# A nanobody against a Desulfurococcus mucosus cofactor biosynthesis domain

The starting design was a 122-residue nanobody that could not be placed with confidence on its target, the dinitrogenase iron-molybdenum cofactor biosynthesis domain-containing protein of Desulfurococcus mucosus. All structures and outcomes described here were computed, and none was measured.

Target sequence: MKYVLITVRDDEVSSFEAAEKLLVYDVEEGRPVKSLGRPVTPDLLEDVVEEYDAWVLFTRGITRENREPVEEAGIKIVETRAGSVVDVVKEFFTW

Starting design: QVQLQESGGGSVQAGGSLKLSCAASGRTSSIPVMGWFRQAPGQDREFVATINVGGGTNYADSVKGRFTISRDNAKNTGYLQMNSLKPEDTAVYYCAAKQFNVSRGFRIDYYWGQGTQVTVSS

The two are predicted to dock like this:
């Protein structure tokens, strides 16, 4: 697993529905490699899974209506209370 | 499933050096965190060092400046270079890995090697 997905708004981790951007984060290099600023939808995630082989999404939350299409795209949803991308890294990519 | 196998342990004189290796096998796609812990007789297991898949490191204060953790992601192998060894570094050294498990929802699994002995004589 080289890439993970993070939904963000105002440079903070957001819910799926409130997101302004989708970050594609390179866990090997410890940096974002893509920031998609169009509305974040399940279809956008399908495109990103195909391009990056990224199948883990960190988000503050997601509605039932959006969860099923996202999971059907082969994405595992991790709901987190992390405030920033750095906090996601600390929680999941440090000991 | 991840299996961890340590190597490179042994006996050295104080001031000497050793390099430990930890080979990961099984389901080893990009392990998020690898680490080293140690346990001396009659002591609790203590943290030594960790390295994440992006190269970020963390060290116990007792080893900073003397020990260096590294990893080769292509080989799924971690390393601990131990310099300026002291008798108090004598312990069994355990390799550890933090891995994501997605087979029944999202879970973080921790794996441990069986340990390798390091003995530092005065």
């Amino acid at each position: 697993m080289k890439y993970v997905l993070i939904t963000v708004r105002d440079d903070e981790v957001s819910s799926f529905e409130a997101a302004e951007k989708l970050l594609v984060y390179d866990v090997e290099e410890g940096r974002p490699v893509k920031s998609l600023g169009r509305p974040v939808t399940p279809d956008l995630l399908e495109d990103v899974v195909e391009e990056y082989d990224a199948w883990v999404l960190f988000t503050r939350g997601i509605t039932r209506e959006n969860r099923e299409p996202v999971e059907e795209a082969g994405i595992k949803i991790v709901e987190t209370r992390a405030g920033s991308v750095v906090d996601v890294v600390k929680e999941f990519f440090t000991w | 499933q991840v299996q961890l196998q340590e190597s490179g342990g042994g006996s050295v004189q104080a001031g000497g050096s050793l390099k430990l290796s930890c080979a990961a096998s099984g389901r080893t796609s990009s392990i998020p965190v690898m680490g080293w812990f140690r346990q001396a007789p009659g002591q609790d297991r203590e943290f030594v060092a960790t390295i994440n898949v992006g190269g970020g490191t963390n060290y116990a204060d007792s080893v900073k400046g003397r020990f260096t953790i590294s990893r080769d992601n292509a080989k799924n192998t971690g390393y601990l270079q131990m310099n300026s060894l002291k008798p108090e570094d004598t312990a069994v050294y355990y390799c550890a890995a933090k891995q994501f498990n997605v087979s029944r929802g999202f879970r973080i699994d921790y794996y441990w090697g069986q340990g390798t002995q390091v003995t530092v004589s005065s």

Numbering runs sequentially along each chain, without an antibody scheme, and substitutions always refer to the binder. Each variant was built on the running best and compared with it, and its substitutions were discarded unless it took over.

## 1. V33I/A97L/F100Y

This variant enlarged Val33 in CDR1 and Ala97 in CDR3 and added a hydroxyl to Phe100, also in CDR3. None had assignable contacts. With these substitutions made, the binder was predicted to bind about equally well. Its placement stayed uncertain, and the starting design remained the running best.

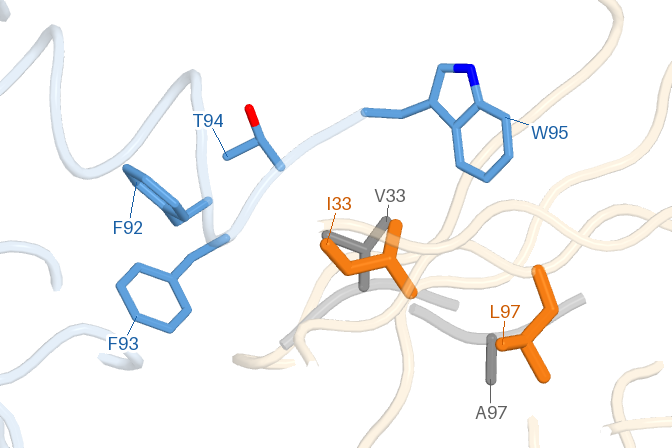
V33I and A97L near target Phe92, Phe93, Thr94 and Trp95, with old side chains in gray, new ones in orange and target residues in blue. Only one of the repeated predictions is pictured each time, with dashes for its possible hydrogen bonds; the description keeps to bonds found in a majority of the models.

## 2. P32L/G54R

Pro32 in CDR1 became leucine and Gly54 in CDR2 became arginine, neither having had a defined partner. In the model, the pair likely disfavored complex formation. Both changes add bulk and loosen or restrict the backbone, but without a dependable pose neither could be blamed.

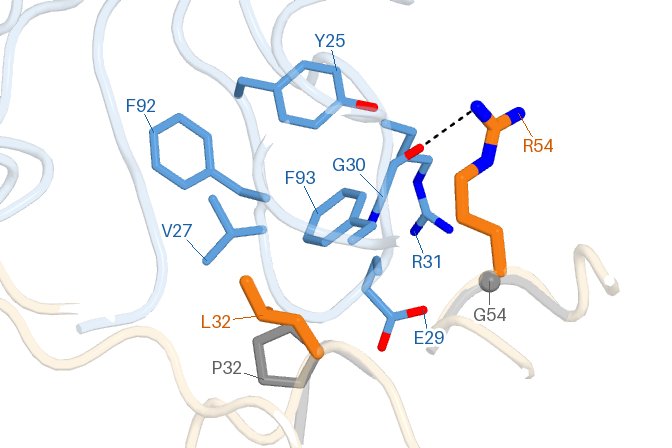
P32L and G54R near target Tyr25, Val27, Phe92 and Phe93, with the old binder laid onto the new pose.

## 3. F100Y

Here the CDR3 residue Phe100, its contacts still unknown, became tyrosine on its own. The computed effect was lower affinity, again with no reliable placement. The other substitutions in variant 1 may have offset a cost of the hydroxyl, although no contacts could confirm this.

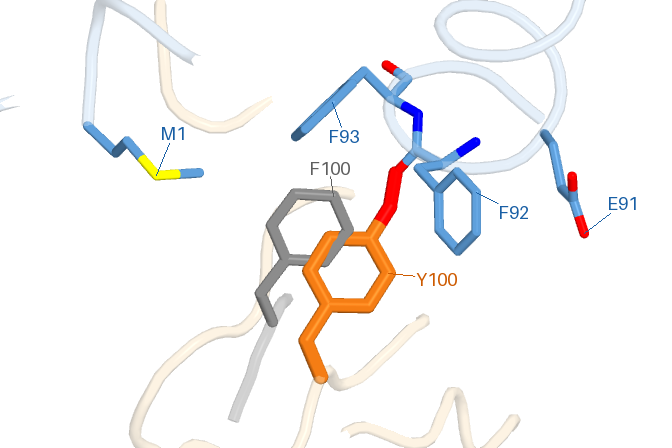
F100Y near target Met1, Glu91, Phe92 and Phe93.

## 4. T50R/V102Y

Thr50 in CDR2 and Val102 in CDR3, both without established contacts, received much larger side chains. The model said this weakened the interface. The binder still had no settled position, leaving the loss unexplained.

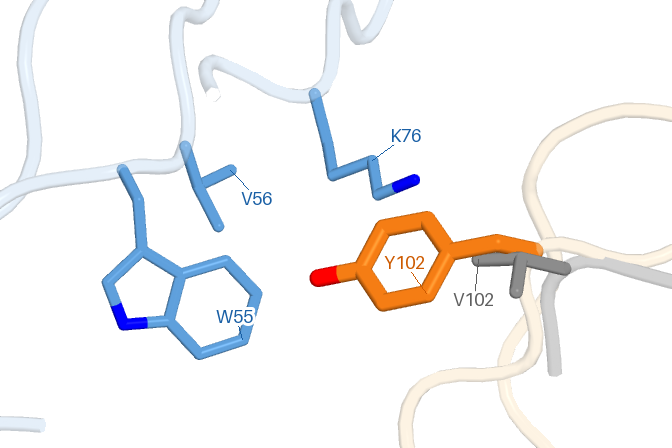
V102Y near target Trp55, Val56 and Lys76, with the old binder laid onto the new pose.

## 5. S29F/F106Y

Ser29 in CDR1 became phenylalanine and Phe106 in CDR3 became tyrosine; neither had known partners. Our calculations indicated that the pair favored complex formation, and it became the running best.

A credible pose emerged, with binder Phe29 against target Trp55 and Lys76, and binder Tyr106 against target Glu79 and Thr80. A ring suits both an indole and the aliphatic stem of a lysine, while tyrosine suits a more polar edge. Either substitution could have been responsible.

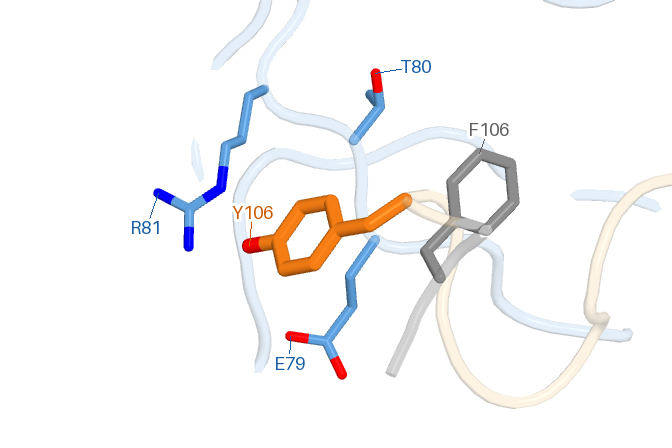
F106Y near target Glu79, Thr80 and Arg81, with the old binder laid onto the new pose.

## 6. F29S/N52W

Binder Phe29, which lay against target Trp55 and Lys76, reverted to serine. Asn52 in CDR2, which hydrogen-bonded to the target backbone at Val27 and Phe93, became tryptophan. With both changes, the binder was predicted to bind far worse.

The pose became uncertain again. An indole probably could not reproduce the small amide's bridge between two stretches of backbone, although the simultaneous loss of the CDR1 ring confounded that reading.

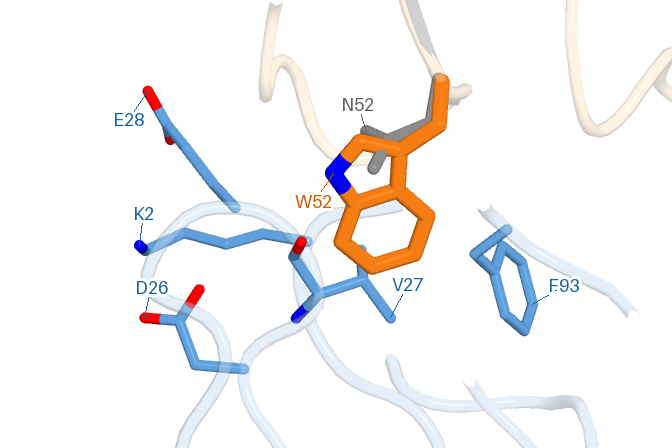
N52W near target Lys2, Val27, Glu28 and Phe93, with the variant laid onto the earlier design's pose.

## 7. G56A/F100I/V102F

In CDR2, binder Gly56 only grazed target Glu28. In CDR3, Phe100 rested on target Val78 and Phe92, and Val102 on target Lys76. Changing them to alanine, isoleucine and phenylalanine likely favored complex formation by a wide computed margin, and all three entered the running best.

Binder Ala56 now sat against target Glu28, Ile100 kept target Phe92, and Phe102 reached target Val78 as well as Lys76. Redistributing CDR3's bulk may have fitted this largely nonpolar surface better, but the three contributions could not be separated.

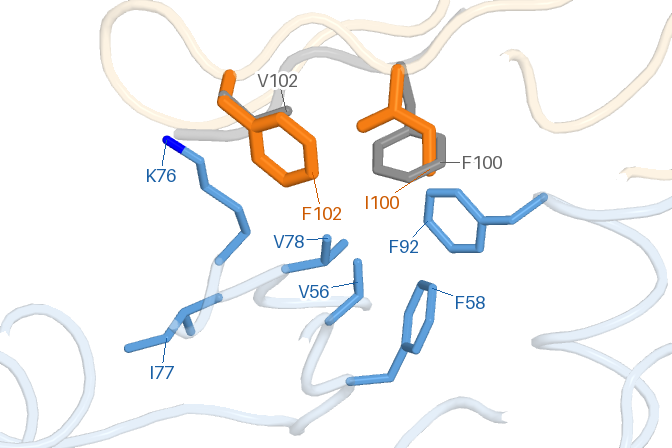
F100I and V102F near target Val56, Phe58, Lys76, Val78 and Phe92.

## 8. P32T

Pro32 in CDR1, which leaned on target Phe93, became threonine. This raised the predicted affinity greatly and gave a new running best.

Binder Thr32 kept the ring contact and added a hydrogen bond to the backbone of target Phe92, while binder Phe102 gained target Val56. Threonine offers a hydroxyl and a backbone NH, both absent in proline, so the gain plausibly came from satisfying the target's main chain without giving up nonpolar contact.

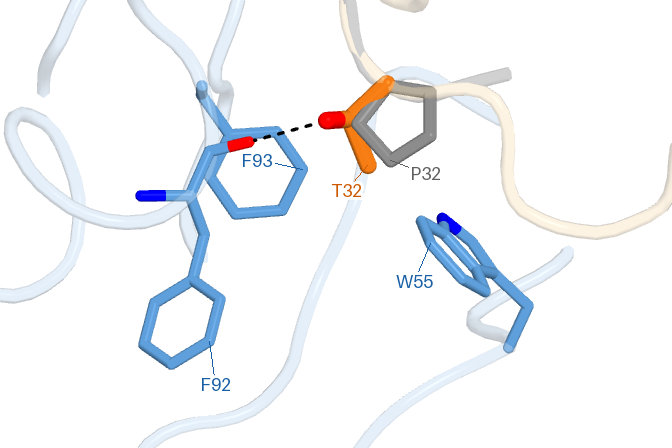
P32T near target Trp55, Phe92 and Phe93.

## 9. Y106F

By now Tyr106 in CDR3 lay across target Val78, Glu79, Glu91 and Phe92 and hydrogen-bonded to Glu91. The substitution removed only its hydroxyl. The model said that this weakened the interface.

Binder Phe106 kept the other three neighbors but lost target Glu91 altogether. This clean comparison suggested that the hydrogen bond contributed something beyond the ring's packing.

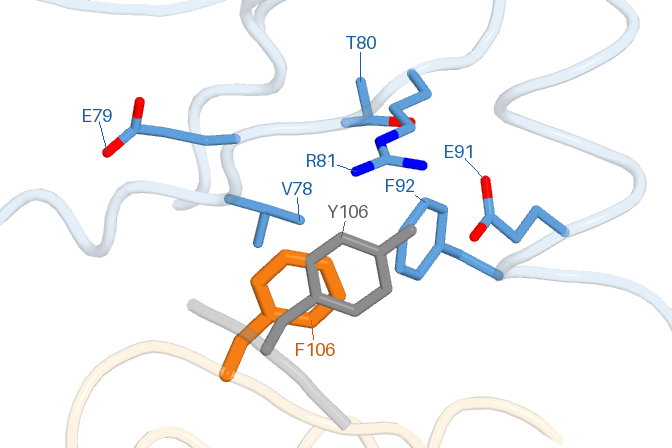
Y106F near target Val78, Glu79, Glu91 and Phe92.

## 10. F29D

Phe29 in CDR1, still against target Trp55 and Lys76, became aspartate. Our calculations indicated that this was roughly neutral toward complex formation, and phenylalanine stayed in the running best.

Binder Asp29 made no persistent contact, even with the lysine. The ring therefore seemed dispensable at this stage. That cast more suspicion on N52W in variant 6, although the interface then had been less developed.

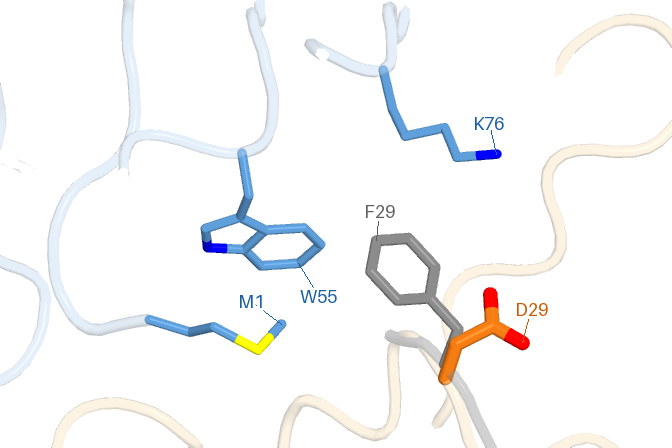
F29D near target Met1, Trp55 and Lys76.

## 11. G54L

Gly54 in CDR2, which skimmed target Lys2, Val27 and Glu28, became leucine. With this substitution, the binder was expected to bind far worse.

Leucine contacted all three and target Met1 besides. However, binder Asn52 lost its hydrogen bond to the backbone of target Val27, and binder Ala56 lost target Glu28. The side chain probably displaced the loop or altered a glycine-dependent turn, trading useful interactions for poorer ones.

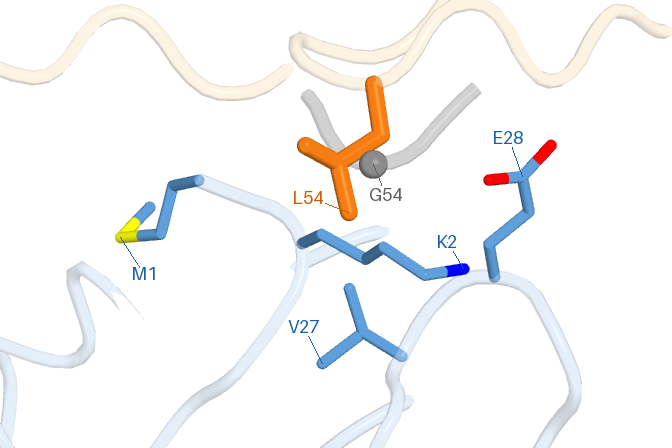
G54L near target Met1, Lys2, Val27 and Glu28.

## 12. A56G/F102L/Y106I

This variant trimmed three binder side chains: Ala56, against target Glu28; Phe102, across target Val56, Lys76 and Val78; and Tyr106, the hydrogen-bond partner of target Glu91. In the model, the combination likely disfavored complex formation strongly.

Binder Gly56 had no lasting contact, Leu102 touched target Trp55 and Lys76, and Ile106 retained only target Val78 and Phe92. Binder Ile100 gained target Phe93, but binder Val33 lost it, and the bond from binder Asn52 to target Val27 disappeared. Losing the tyrosine probably contributed, given variant 9.

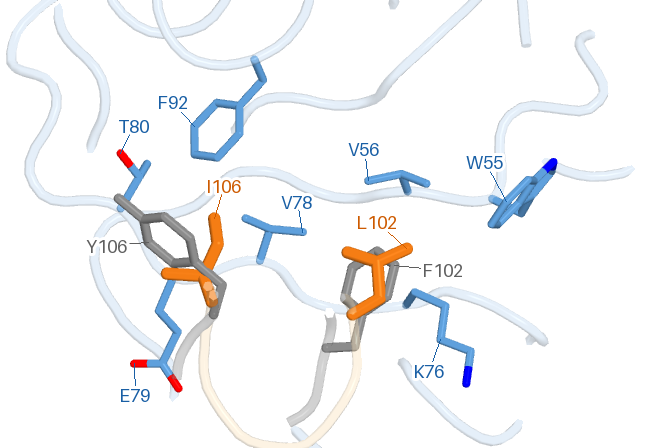
Y106I and F102L near target Trp55, Lys76, Val78 and Phe92.

## 13. I100L/F102D/Y106R

Three CDR3 residues changed: Ile100, which contacted target Phe58 and Phe92; Phe102, on the patch around target Val56 and Val78; and Tyr106, bonded to target Glu91. The computed result was a large drop in affinity.

Binder Leu100 kept both partners and added target Val78, but Asp102 retained only target Lys76. Binder Arg106 lay against target Thr80 and the like-charged Arg81 instead of pairing with a glutamate, and binder Arg104 approached target Arg67. Lost nonpolar contact and charge repulsion could both have mattered.

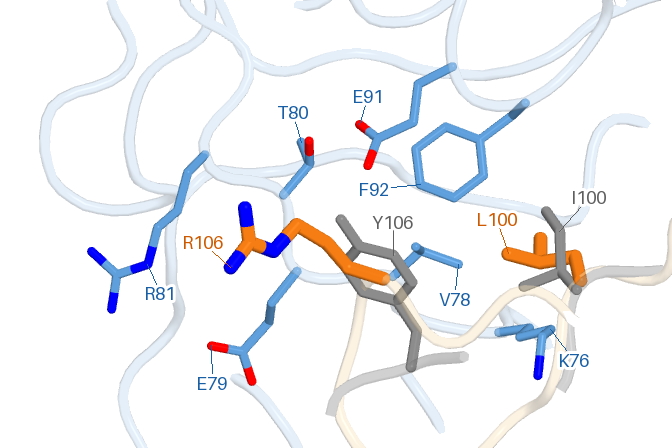
Y106R and I100L near target Val78, Thr80, Arg81, Glu91 and Phe92.

## 14. F29L/I100M

Binder Phe29, beside target Trp55 and Lys76, became leucine, and binder Ile100, against target Phe58 and Phe92, became methionine. The model said the pair weakened the interface.

Leu29 kept only the tryptophan, while Met100 held both rings and added target Val56, so the contacts did not readily explain the loss. Since position 29 had tolerated aspartate, methionine's greater flexibility was one possible cost.

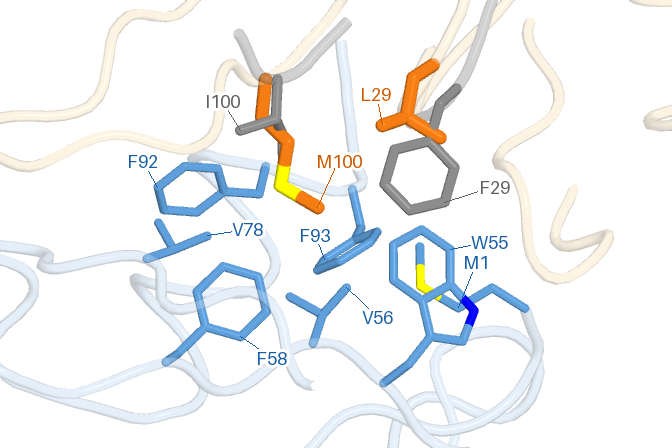
I100M and F29L near target Trp55, Val56, Phe58 and Phe92.

## 15. G54Q/I100W/Y106I

The binder residues replaced were Gly54, close to target Lys2, Val27 and Glu28; Ile100, against target Phe58 and Phe92; and Tyr106, bonded to target Glu91. Our calculations indicated that the changes strongly disfavored complex formation.

The pose shifted. Binder Gln54 hydrogen-bonded to target Tyr25 and the backbone of target Gly30, Trp100 kept only target Phe92, and Ile106 moved to target Val56 and Lys76. Binder Phe29 lost both partners, and binder Asn52 lost its bond to target Val27. Added bulk at 54 or 100 may have forced a rearrangement that the new bonds could not repay.

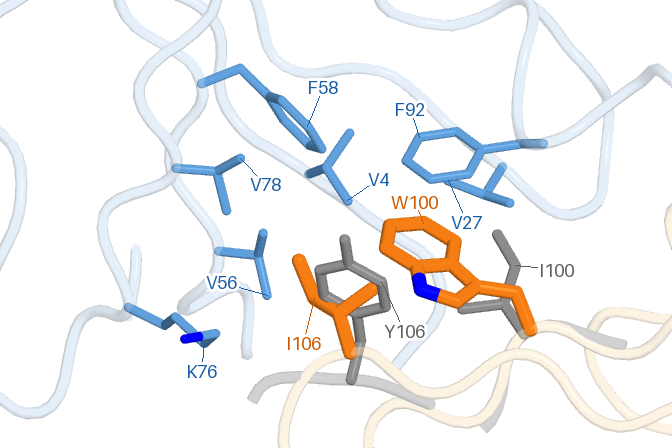
Y106I and I100W near target Val56, Phe58, Lys76 and Phe92, with the old binder laid onto the new pose.

## 16. S30T/A56V/F102E

Ser30 in CDR1, touching target Trp55, and binder Ala56, touching target Glu28, both became β-branched. Binder Phe102, spanning target Val56, Lys76 and Val78, became glutamate. With these substitutions, the binder was predicted to bind far worse.

Thr30 and the binder's new Val56 kept their partners, but Glu102 merely brushed the lysine, and binder Asn52 again lost its bond to target Val27. A carboxylate probably suited the valine-lined patch poorly, though crowding within CDR2 could also have contributed.

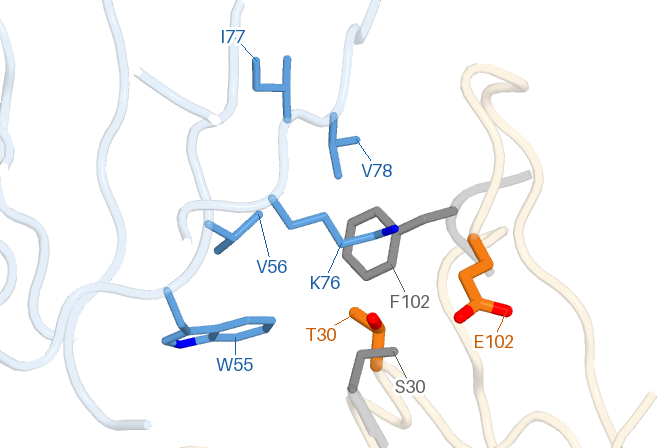
F102E and S30T near target Trp55, Val56, Lys76 and Val78.

## 17. T32L/F102V

Binder Thr32, which touched target Phe93 and bonded to the backbone of target Phe92, became leucine. Binder Phe102, over target Val56, Lys76 and Val78, returned to valine. According to the model, this likely disfavored complex formation.

Leu32 contacted target Trp55 and Phe92 without the hydrogen bond, Val102 scarcely reached target Ile77 and Val78, and binder Phe29 lost target Trp55. The missing bond fitted the lesson of variant 8, but valine's shorter reach may have shared the blame.

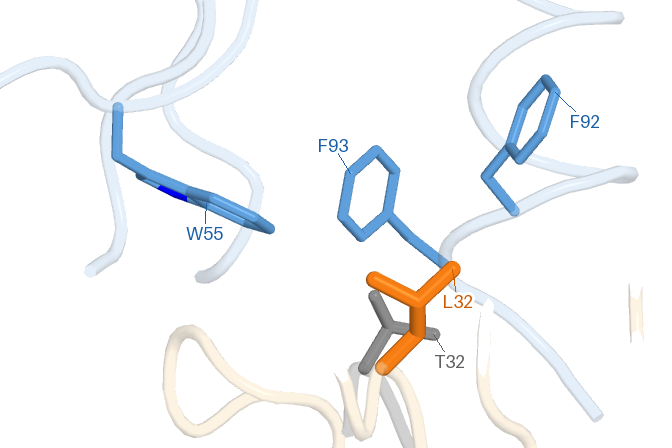
T32L near target Trp55, Phe92 and Phe93.

## 18. F102Y/Y106W

Both positions stayed aromatic as binder Phe102, on target Val56, Lys76 and Val78, became tyrosine, and binder Tyr106, bonded to target Glu91, became tryptophan. The effect was to lower the predicted affinity.

Tyr102 left the valines and lay against target Trp55 and Lys76. Trp106 kept target Val78, Glu79 and Phe92 but exchanged the Glu91 bond for one to the backbone of Glu79. That bond may have been a poor replacement, or the hydroxyl at 102 may have been unwelcome.

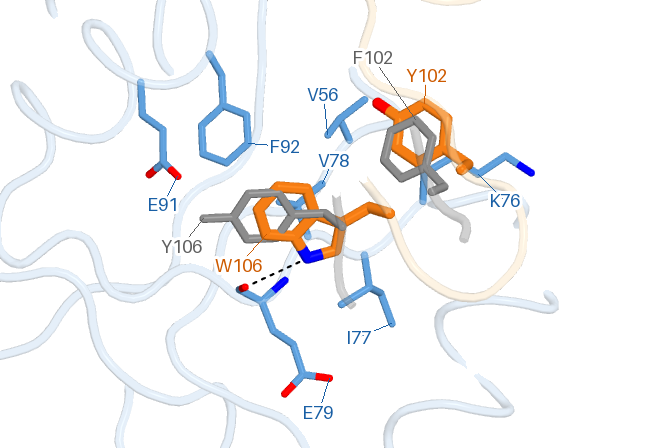
Y106W and F102Y near target Val56, Lys76, Val78, Glu79 and Glu91.

## 19. F102L

Binder Phe102, covering target Val56, Lys76 and Val78, became leucine on its own. The model said this left the interface about as strong, and the running best was unchanged.

Leu102 contacted only target Lys76, so neither an aromatic ring nor the valine contacts appeared essential. In hindsight, the loss in variant 12 probably owed more to A56G, Y106I or the combination, and lost valine contacts alone could not explain the other setbacks involving position 102.

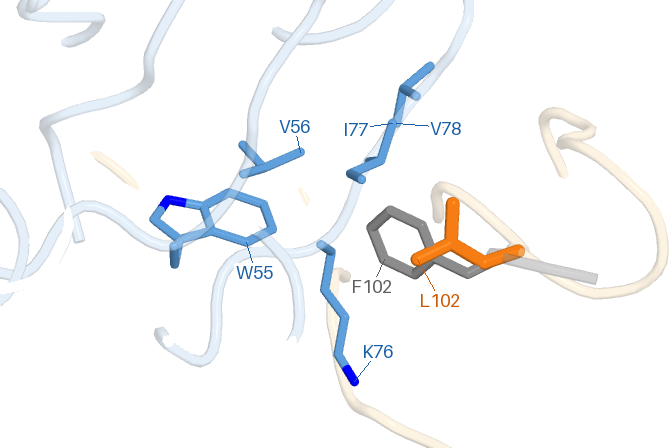
F102L near target Trp55, Val56, Lys76 and Val78.

## The best design

Variant 8 was the overall best, carrying S29F/P32T/G56A/F100I/V102F/F106Y. It had a confidently modelled interface and was predicted to bind far better than the starting design.

Final sequence: QVQLQESGGGSVQAGGSLKLSCAASGRTFSITVMGWFRQAPGQDREFVATINVGGATNYADSVKGRFTISRDNAKNTGYLQMNSLKPEDTAVYYCAAKQINFSRGYRIDYYWGQGTQVTVSS

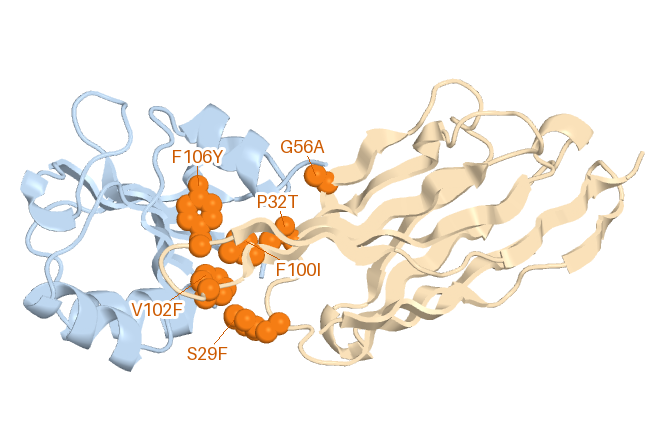
The whole final complex, with the target in pale blue, the binder in pale orange and side chains that differ from the start as orange spheres.

## What this target wants from a binder

The predictions favored a binder that enclosed the target's aromatic C-terminus and hydrogen-bonded to its backbone. Target Trp95 was surrounded by binder Val33, Thr50, Ala96, Lys98 and Tyr110 and the framework residues Phe37 and Trp112. Binder Lys98 also bonded to the backbone of target Glu91 and Thr94, while binder Ile100 and Ile108 met target Phe92. Most of these contacts were never probed individually.

The clearest preferences were for threonine at binder position 32, bonded to the backbone of target Phe92; tyrosine at 106, reaching target Glu91; and glycine at 54, leaving CDR2 room to approach. Evidence from combined substitutions also favored asparagine at 52 for its backbone bonds, alanine at 56, isoleucine at 100 and a sizeable nonpolar side chain at 102, where phenylalanine and leucine both served. Position 29 appeared permissive once the interface was established.

The predictions argued against bulk at 52 and 54, acidic residues at 102, and positive charge near target Arg81, although only leucine at 54 was tested alone. Above all, they disfavored buying extra contact at the expense of the existing hydrogen bonds.